# Fitting a minibinder to a Methanosphaera metal-binding protein

How does a small protein cover a surface where oily side chains lie among amides and charges? Burying hydrocarbon is favorable, but any polar group that loses its water needs a new partner. That is the problem posed by this site on a metal-binding protein from Methanosphaera, possibly one domain of a longer chain. All structures and binding outcomes here come from computation, not measurement.

Target sequence: MSNIEYEVKRQRKTLTTKEFYDRFSNFEVVQGYCRGCSRYNTNYSCSPLDIDIQNYIESYDYIDIVITQLFFNKEDYQAIYSPDELNDILNNTFFIEKKKTVDILLDEEKKYVKSECITGPCNYCRSDCKKEYDECIHPEIRRYSLASLGIDSAKILKDLFNIDLILIEGKLPKYLNNVSSILYSK

Starting binder, 64 residues: RLSIASLFIIFANYAIGGYEILQSLAKENEDDDDDDYLSDENYERVIEILKPNIGEEEVEKLIQ

The two are predicted to dock like this:
Amino acid sequence: MSNIEYEVKRQRKTLTTKEFYDRFSNFEVVQGYCRGCSRYNTNYSCSPLDIDIQNYIESYDYIDIVITQLFFNKEDYQAIYSPDELNDILNNTFFIEKKKTVDILLDEEKKYVKSECITGPCNYCRSDCKKEYDECIHPEIRRYSLASLGIDSAKILKDLFNIDLILIEGKLPKYLNNVSSILYSK
Amino acid sequence: RLSIASLFIIFANYAIGGYEILQSLAKENEDDDDDDYLSDENYERVIEILKPNIGEEEVEKLIQ
Repeated sequence: MSNIEYEVKRQRKTLTTKEFYDRFSNFEVVQGYCRGCSRYNTNYSCSPLDIDIQNYIESYDYIDIVITQLFFNKEDYQAIYSPDELNDILNNTFFIEKKKTVDILLDEEKKYVKSECITGPCNYCRSDCKKEYDECIHPEIRRYSLASLGIDSAKILKDLFNIDLILIEGKLPKYLNNVSSILYSK
Repeated sequence: RLSIASLFIIFANYAIGGYEILQSLAKENEDDDDDDYLSDENYERVIEILKPNIGEEEVEKLIQ
């Protein structure tokens, strides 16, 4: 098993939650693709959400958006990989760094009077918690993904950070990007 | 037409829901002679997932 090396760079930008929602919400698109996901309507952190999404986001004053970029070495992005090889690489690089960023932001929640990371679907209970409970029984632990909140991550990358994915068929790109965020009031 | 490997990259980069579906489809394809690409039916299914996630304009750019 090859050990793929990479460099990590993070960028962070702050917006008011009102500006964030106005610019990056696309609820109709989110509702459409969430119906196709295997987790649709299975737990309280996944679409359809039982909350007023705009009010949820705008109940906080600010959002910090964090981009985590992984930059790969030339030897590695010039190579050709099978699907199984690529999936293993992603699990050992991209998804590791995504988890690290999420853990950093979860720790930052402690700094604010009111805060909540947007980290991805909840995995605390069983994935089918809607089948077992009439409401979320762990609201203090439950987090949402940007997708479940109707947020266009591709637009965030392009418009806010001027980042495009450059894909060469069958190869690892020179870099990969992850979008994470934390909602907060001071 | 995008290969399975390229589809994995796109799903990871944009954090697209349905990564597990792509993994399952790639596993089905391992026993096929043309193991770098999805069947036409499964490819269209995946494209229909991509479009609402990243927009038709971005999908068309990536396909080129």

At the start, the binder's helix 1 lies against target leucines 86, 90, 165, 167 and 176, while helix 2 reaches target Asn87. Every change is to the binder, and each round is compared with the parent, the best design so far.

## Helix 1 and the outlying contacts

What does p.Asn13Lys/p.Glu20Lys/p.Asp35Glu do? It comes out far behind in the prediction, with no reliable placement on the target. In the parent, Asn13 of helix 1 lies against target Leu165 and Leu176 and hydrogen-bonds to the backbone and side chain of target Asn177. The other two positions are marginal. Lysine's charge may suit that leucine-lined spot poorly, though the three changes cannot be separated.

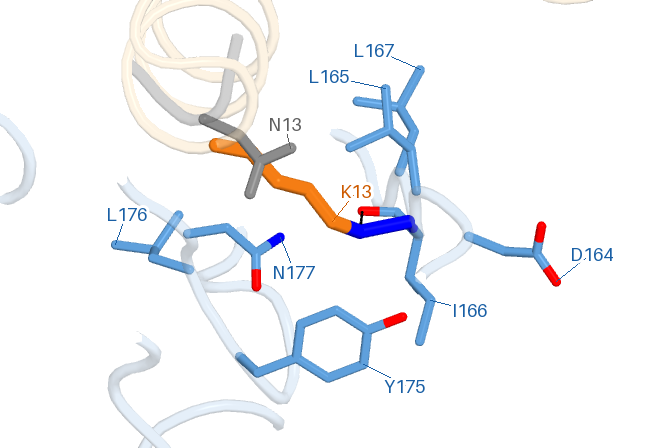
Binder p.Asn13Lys near target Leu165, Leu176 and Asn177, with the old side chain gray, the new one orange and target residues blue. The close-ups each come from a single predicted structure, whose polar contacts are dashed; a bond that most other predictions lack is treated as absent in the text.

How does p.Pro52Ala, in helix 3, fare? It is a predicted gain and becomes the parent. Proline rests on target Tyr33, whereas alanine meets target Val29. Binder Ala5, Ile21 and Leu62 also pick up contacts, although binder Lys61 loses its salt bridge to target Asp164. Removing the rigid ring may let the helices settle more comfortably.

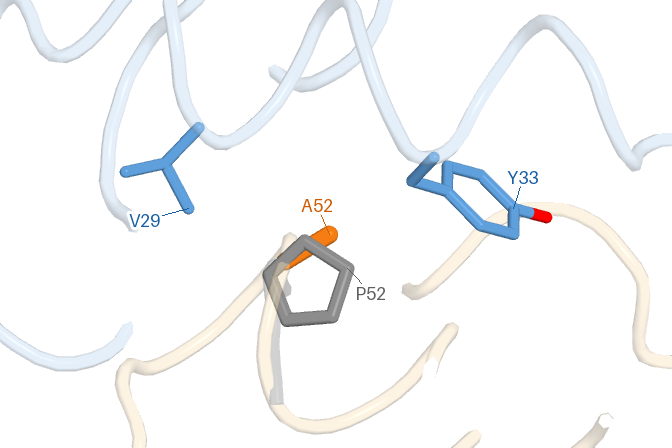
Binder p.Pro52Ala with target Val29 and Tyr33.

What follows from p.Leu2Val/p.Tyr14Arg/p.Asp35Glu? The modelled interface deteriorates. Tyr14, in helix 1, covers target Ala154, Leu157 and Leu165, but arginine only grazes Ala154 and Leu165, and the binder shifts. Loop positions 2 and 35 have little contact either way. Trading an aromatic ring for a charge on a nonpolar patch is the likeliest cost.

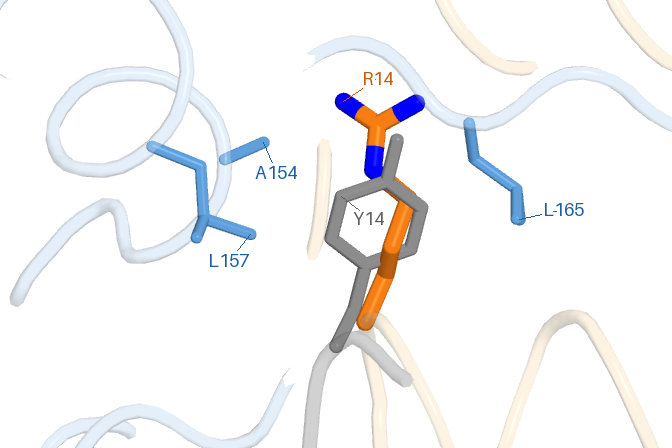
Binder p.Tyr14Arg with target Ala154, Leu157 and Leu165.

And p.Asn13Gln/p.Gly17Pro/p.Asp36Asn? This set is predicted to boost binding, and all three changes carry forward. Gln13 preserves the amide's hydrogen bonds to target Asn177. Loop residue Pro17 lies against target Cys46 and Pro121, where glycine merely brushed target Tyr33, and position 36 stays peripheral. The binder shifts, bringing its Ile9 onto target Leu90 and Leu176. Added nonpolar contact plausibly helps, but no single change can take the credit.

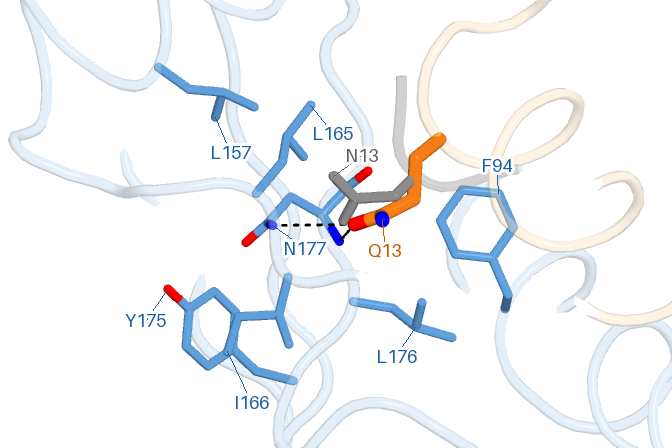
Binder p.Asn13Gln with target Leu165, Leu176 and Asn177.

## The face toward target Asn87 and Phe95

What happens with p.Gln23Glu, in helix 2? The result is a large predicted loss. Gln23 hydrogen-bonds to target Asn87, while Glu23 only skims target Phe95 in a different binding arrangement. Glutamate has the same shape but adds a charge and cannot donate a hydrogen bond, which may unsettle this particular parent.

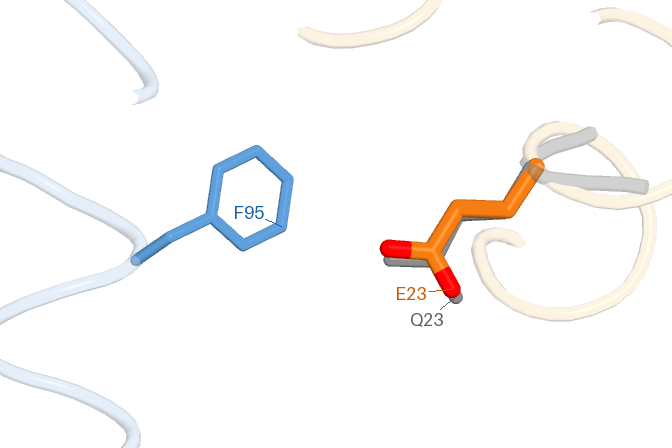
Binder p.Gln23Glu beside target Phe95, with the parent overlaid on the variant.

How does helix 1 respond to p.Ala5Val? The variant is a much poorer predicted binder. Alanine sits lightly by target Pro83, Leu86 and Gly170. Valine presses against target Pro83, Leu86 and Asn87, and the binder docks differently. The branched side chain probably props the helix away from its seat, so more contact at one position need not mean a better fit.

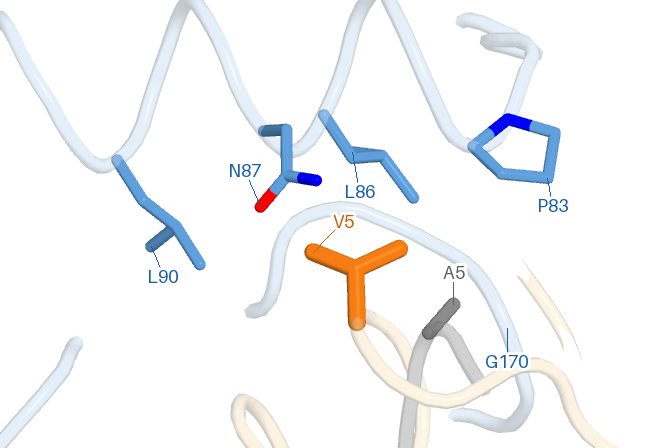
Binder p.Ala5Val with target Pro83, Leu86, Asn87 and Gly170.

Where does p.Phe8Tyr/p.Ile9Asp/p.Ala52Ile land? It falls far behind in the prediction, and no dependable complex emerges. In the parent, Phe8 touches target Pro83 and Asn87, and Ala52 now touches target Cys34 and Tyr40. Ile9 nestles among target Leu86, Leu90, Leu167, Pro173 and Leu176. A carboxylate in that oily pocket is the chief suspect, though the other changes may contribute.

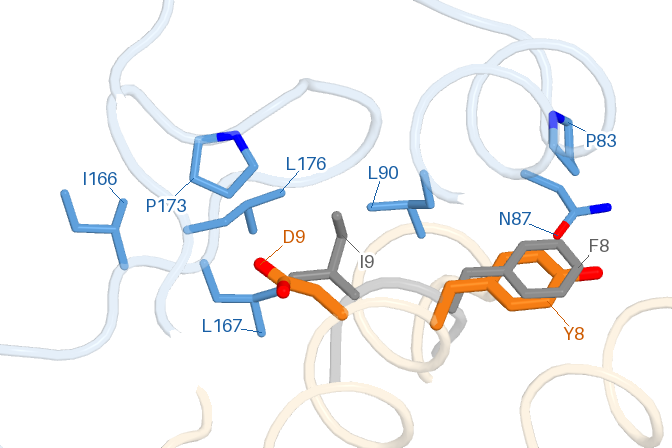
Binder p.Ile9Asp and p.Phe8Tyr, overlaid on the parent's position, with target Pro83, Asn87, Leu90, Leu167 and Leu176.

What about p.Ala12Ile, one turn further along helix 1? It is predicted to diminish binding. Isoleucine meets the same target rings as alanine, Phe94 and Phe95. Meanwhile binder Ile9 loses target Leu176, and binder Pro17 trades target Cys46 and Pro121 for Ala147. The extra bulk seems to displace its neighbors without finding new partners.

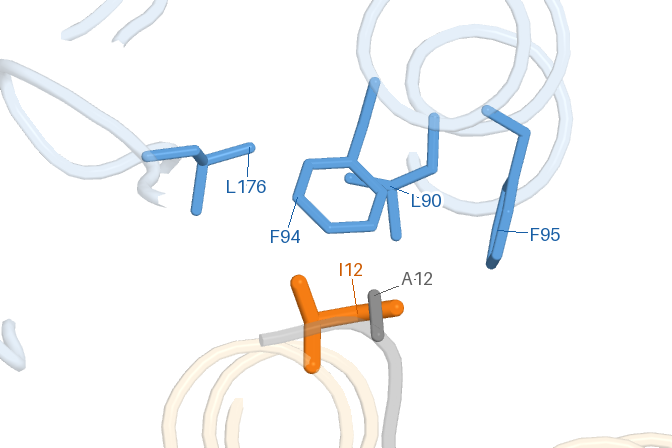
Binder p.Ala12Ile with target Leu90, Phe94, Phe95 and Leu176.

How does the pair p.Ala5Val/p.Asn53Ser perform? The modelled interface deteriorates sharply. Valine again crowds target Pro83, Leu86 and Asn87, and binder Ile4 and Phe8 slide off Pro83. In helix 3, Ser53 hydrogen-bonds to target Tyr33, replacing asparagine's contact with target Ala147. Since valine alone causes a large predicted loss, serine's own effect is unclear.

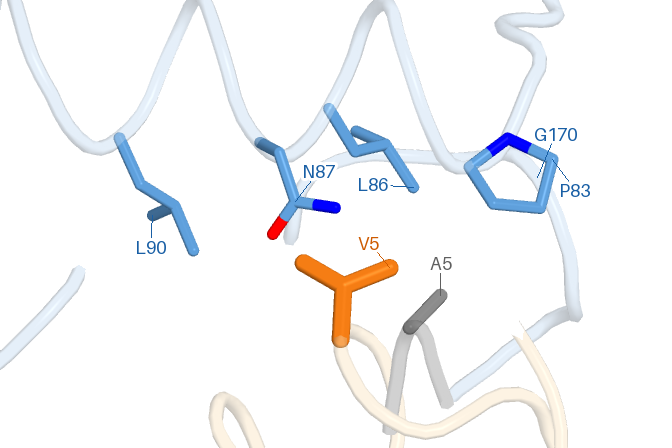
Binder p.Ala5Val with target Pro83, Leu86, Asn87 and Leu90.

What is the effect of p.Tyr19Phe/p.Leu62Asp? It brings a large predicted loss, and the binder sits differently. Tyr19, in helix 2, touches target Phe95 and hydrogen-bonds to target Asn87. Phenylalanine reaches target Phe94 and Phe95 but lacks the hydroxyl for that bond. Position 62, in helix 4, only grazes target Leu167 in either form. The hydroxyl may help orient the binder, although the new charge could also matter.

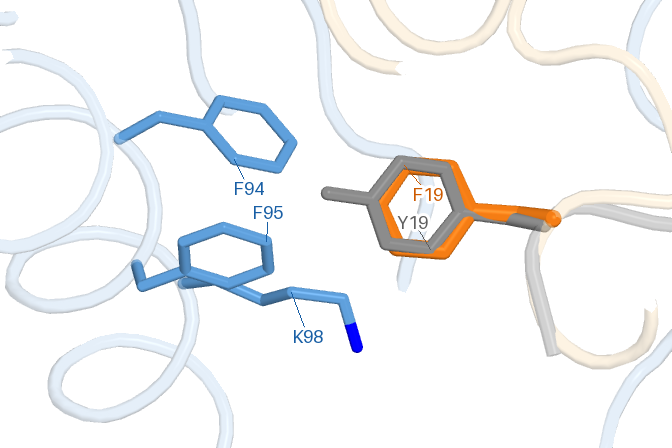
Binder p.Tyr19Phe with target Phe94, Phe95 and Lys98, the parent overlaid on the variant.

## The middle of helix 1 and the loops

What does p.Ile9Arg do by itself? It is predicted to diminish binding greatly, leaving no trustworthy placement. Isoleucine fills the pocket formed by target Leu86, Leu90, Leu167, Pro173 and Leu176, whose side chains offer nothing to balance a charge. Together with the aspartate variant, this suggests that charge of either sign is unwelcome here.

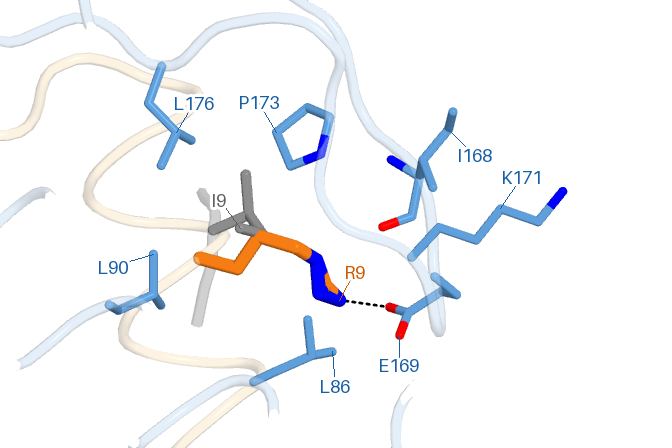
Binder p.Ile9Arg with target Leu86, Leu90, Pro173 and Leu176.

How about p.Asn36His, in the long loop? The prediction is essentially unchanged, and the parent keeps Asn36. Histidine leans on target Pro83, which asparagine only brushes. A contact from a presumably mobile, exposed loop appears to be worth little.

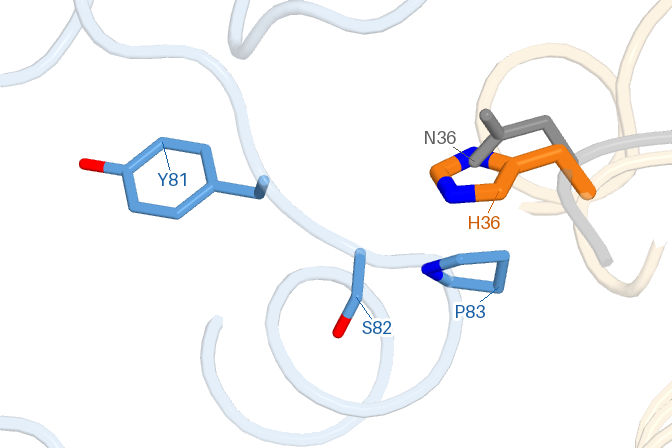
Binder p.Asn36His with target Tyr81, Ser82 and Pro83.

What comes of p.Gln13Tyr/p.Asn53Met/p.Gly55Tyr? This is a much poorer predicted binder. Tyr13 touches target Leu157, Leu165 and Leu176, but exchanges the hydrogen bonds to target Asn177 for one to Leu165's backbone. Met53 moves from target Ala147 to Val30 and Tyr33, and loop residue Tyr55 makes only glancing contact. As the binder shifts, its Ile9, Ala12 and Pro17 each lose contact with part of the target. Bulk and the missing amide may both be responsible.

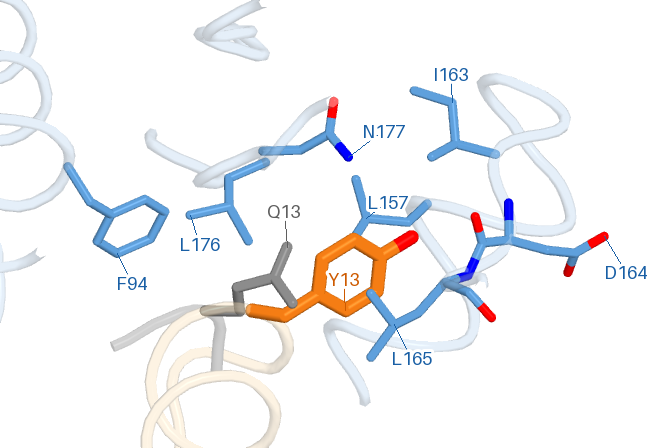
Binder p.Gln13Tyr with target Leu157, Leu165, Leu176 and Asn177.

And p.Ser3His/p.Gln13Pro/p.Glu48Ile? These come out far behind in the prediction, with no credible docking. In the parent, Ser3 hydrogen-bonds to target Glu169, Gln13 to target Asn177, and Glu48 of helix 3 touches target Cys34. Proline cannot reproduce glutamine's bonds and tends to break helices, making it a likely, though unproven, cause.

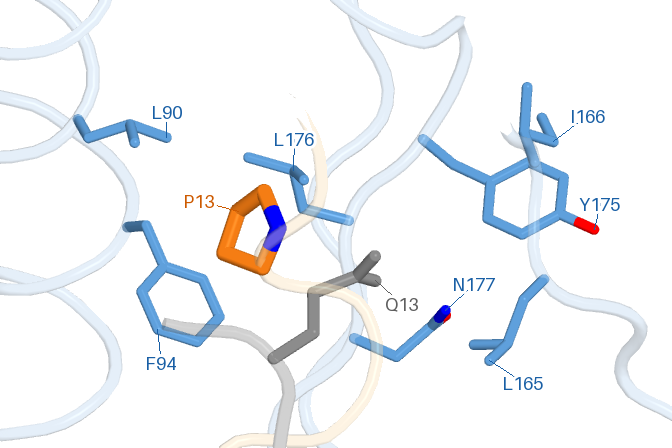
Binder p.Gln13Pro with target Leu165, Leu176 and Asn177.

## The two ends of helix 1

What does p.Ala15Asp/p.Gln23Glu yield? The modelled interface improves, and both changes join the parent. Just past helix 1, Ala15 hardly reaches target Lys98, whereas Asp15 forms a salt bridge with it. Glu23 now hydrogen-bonds to target Asn87 and Asn91, where glutamine bonded only to Asn87. Because p.Gln23Glu alone is a large predicted loss on the same parent, Asp15 makes the difference. Its salt bridge may hold the binder where glutamate can accept hydrogen bonds from both amides. Asp15 is not tested alone.

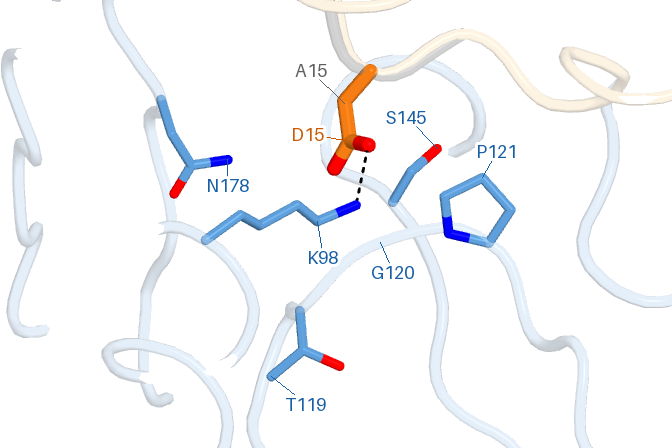
Binder p.Ala15Asp with target Lys98, Pro121 and Ser145.

How does p.Ile4Thr/p.Ala5Val/p.Asp35Pro compare? It is a large predicted loss. Thr4 gives up isoleucine's contact with target Pro83, and Pro35 loses a faint one. Val5 pushes against target Pro83, Leu86 and Asn87, and the shifted binder loses the contact between its Ile9 and Leu86. This resembles the crowding seen with valine alone.

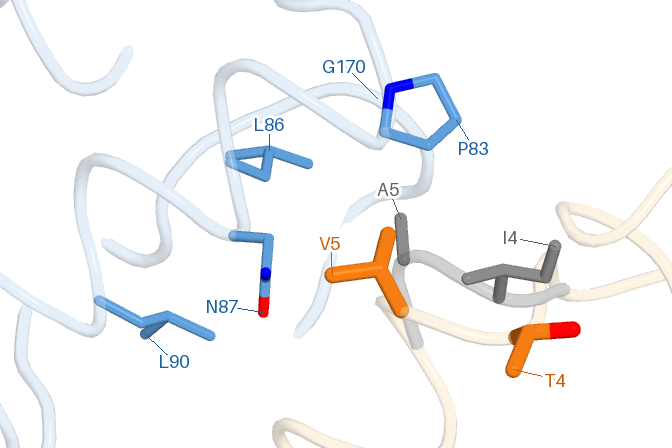
Binder p.Ala5Val and p.Ile4Thr with target Pro83, Leu86 and Asn87.

What about p.Ile4Thr/p.Ala5Val/p.Ile21Glu? Here too the modelled interface deteriorates badly. Glu21, in helix 2, hydrogen-bonds to target Ser38, where isoleucine has no lasting contact. However, Thr4 and Val5 behave as before, and binder Ile9 leaves target Leu86 and Leu167. New bonds at the rim apparently cannot make up for a disturbed core.

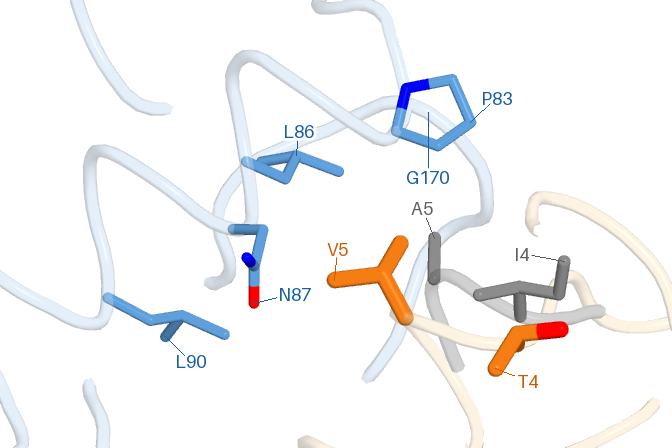
Binder p.Ala5Val and p.Ile4Thr with target Pro83, Leu86, Leu90 and Gly170.

## The whole interface

The best design carries p.Asn13Gln/p.Ala15Asp/p.Gly17Pro/p.Gln23Glu/p.Asp36Asn/p.Pro52Ala. It comes out far ahead of the start in the prediction, with a confidently modelled interface.

Final binder: RLSIASLFIIFAQYDIPGYEILESLAKENEDDDDDNYLSDENYERVIEILKANIGEEEVEKLIQ

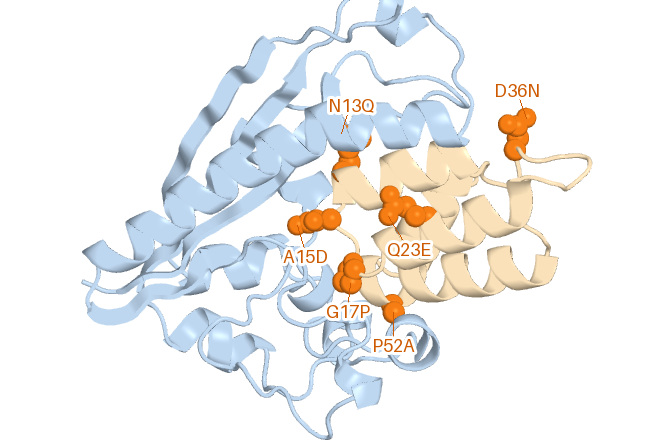
The final complex, with the target pale blue, the binder pale orange and side chains that differ from the start as orange spheres.

What does this target want? The predictions favor a closely seated helix 1, with binder Ile9 in the leucine-rich pocket and small alanines at 5 and 12. The best design also keeps binder Ile4 and Phe8 against target Pro83, and Tyr14 over target Ala154 and Leu165.

Around that core, they favor polar groups with definite partners: an amide at binder position 13 for target Asn177, Tyr19 for target Asn87, and Asp15 for target Lys98. Binder Glu23 is favored only alongside Asp15. Binder Ser3 and Ser6 bond to target Glu169, though neither is tested alone. Further out, alanine is preferred to proline at binder position 52, and Pro17 arrives as part of a favorable set.

The predictions argue most clearly against charge at binder position 9 and branched bulk at 5 or 12. Less directly, they discourage giving up the amide at 13, the ring at 14 or the hydroxyl at 19.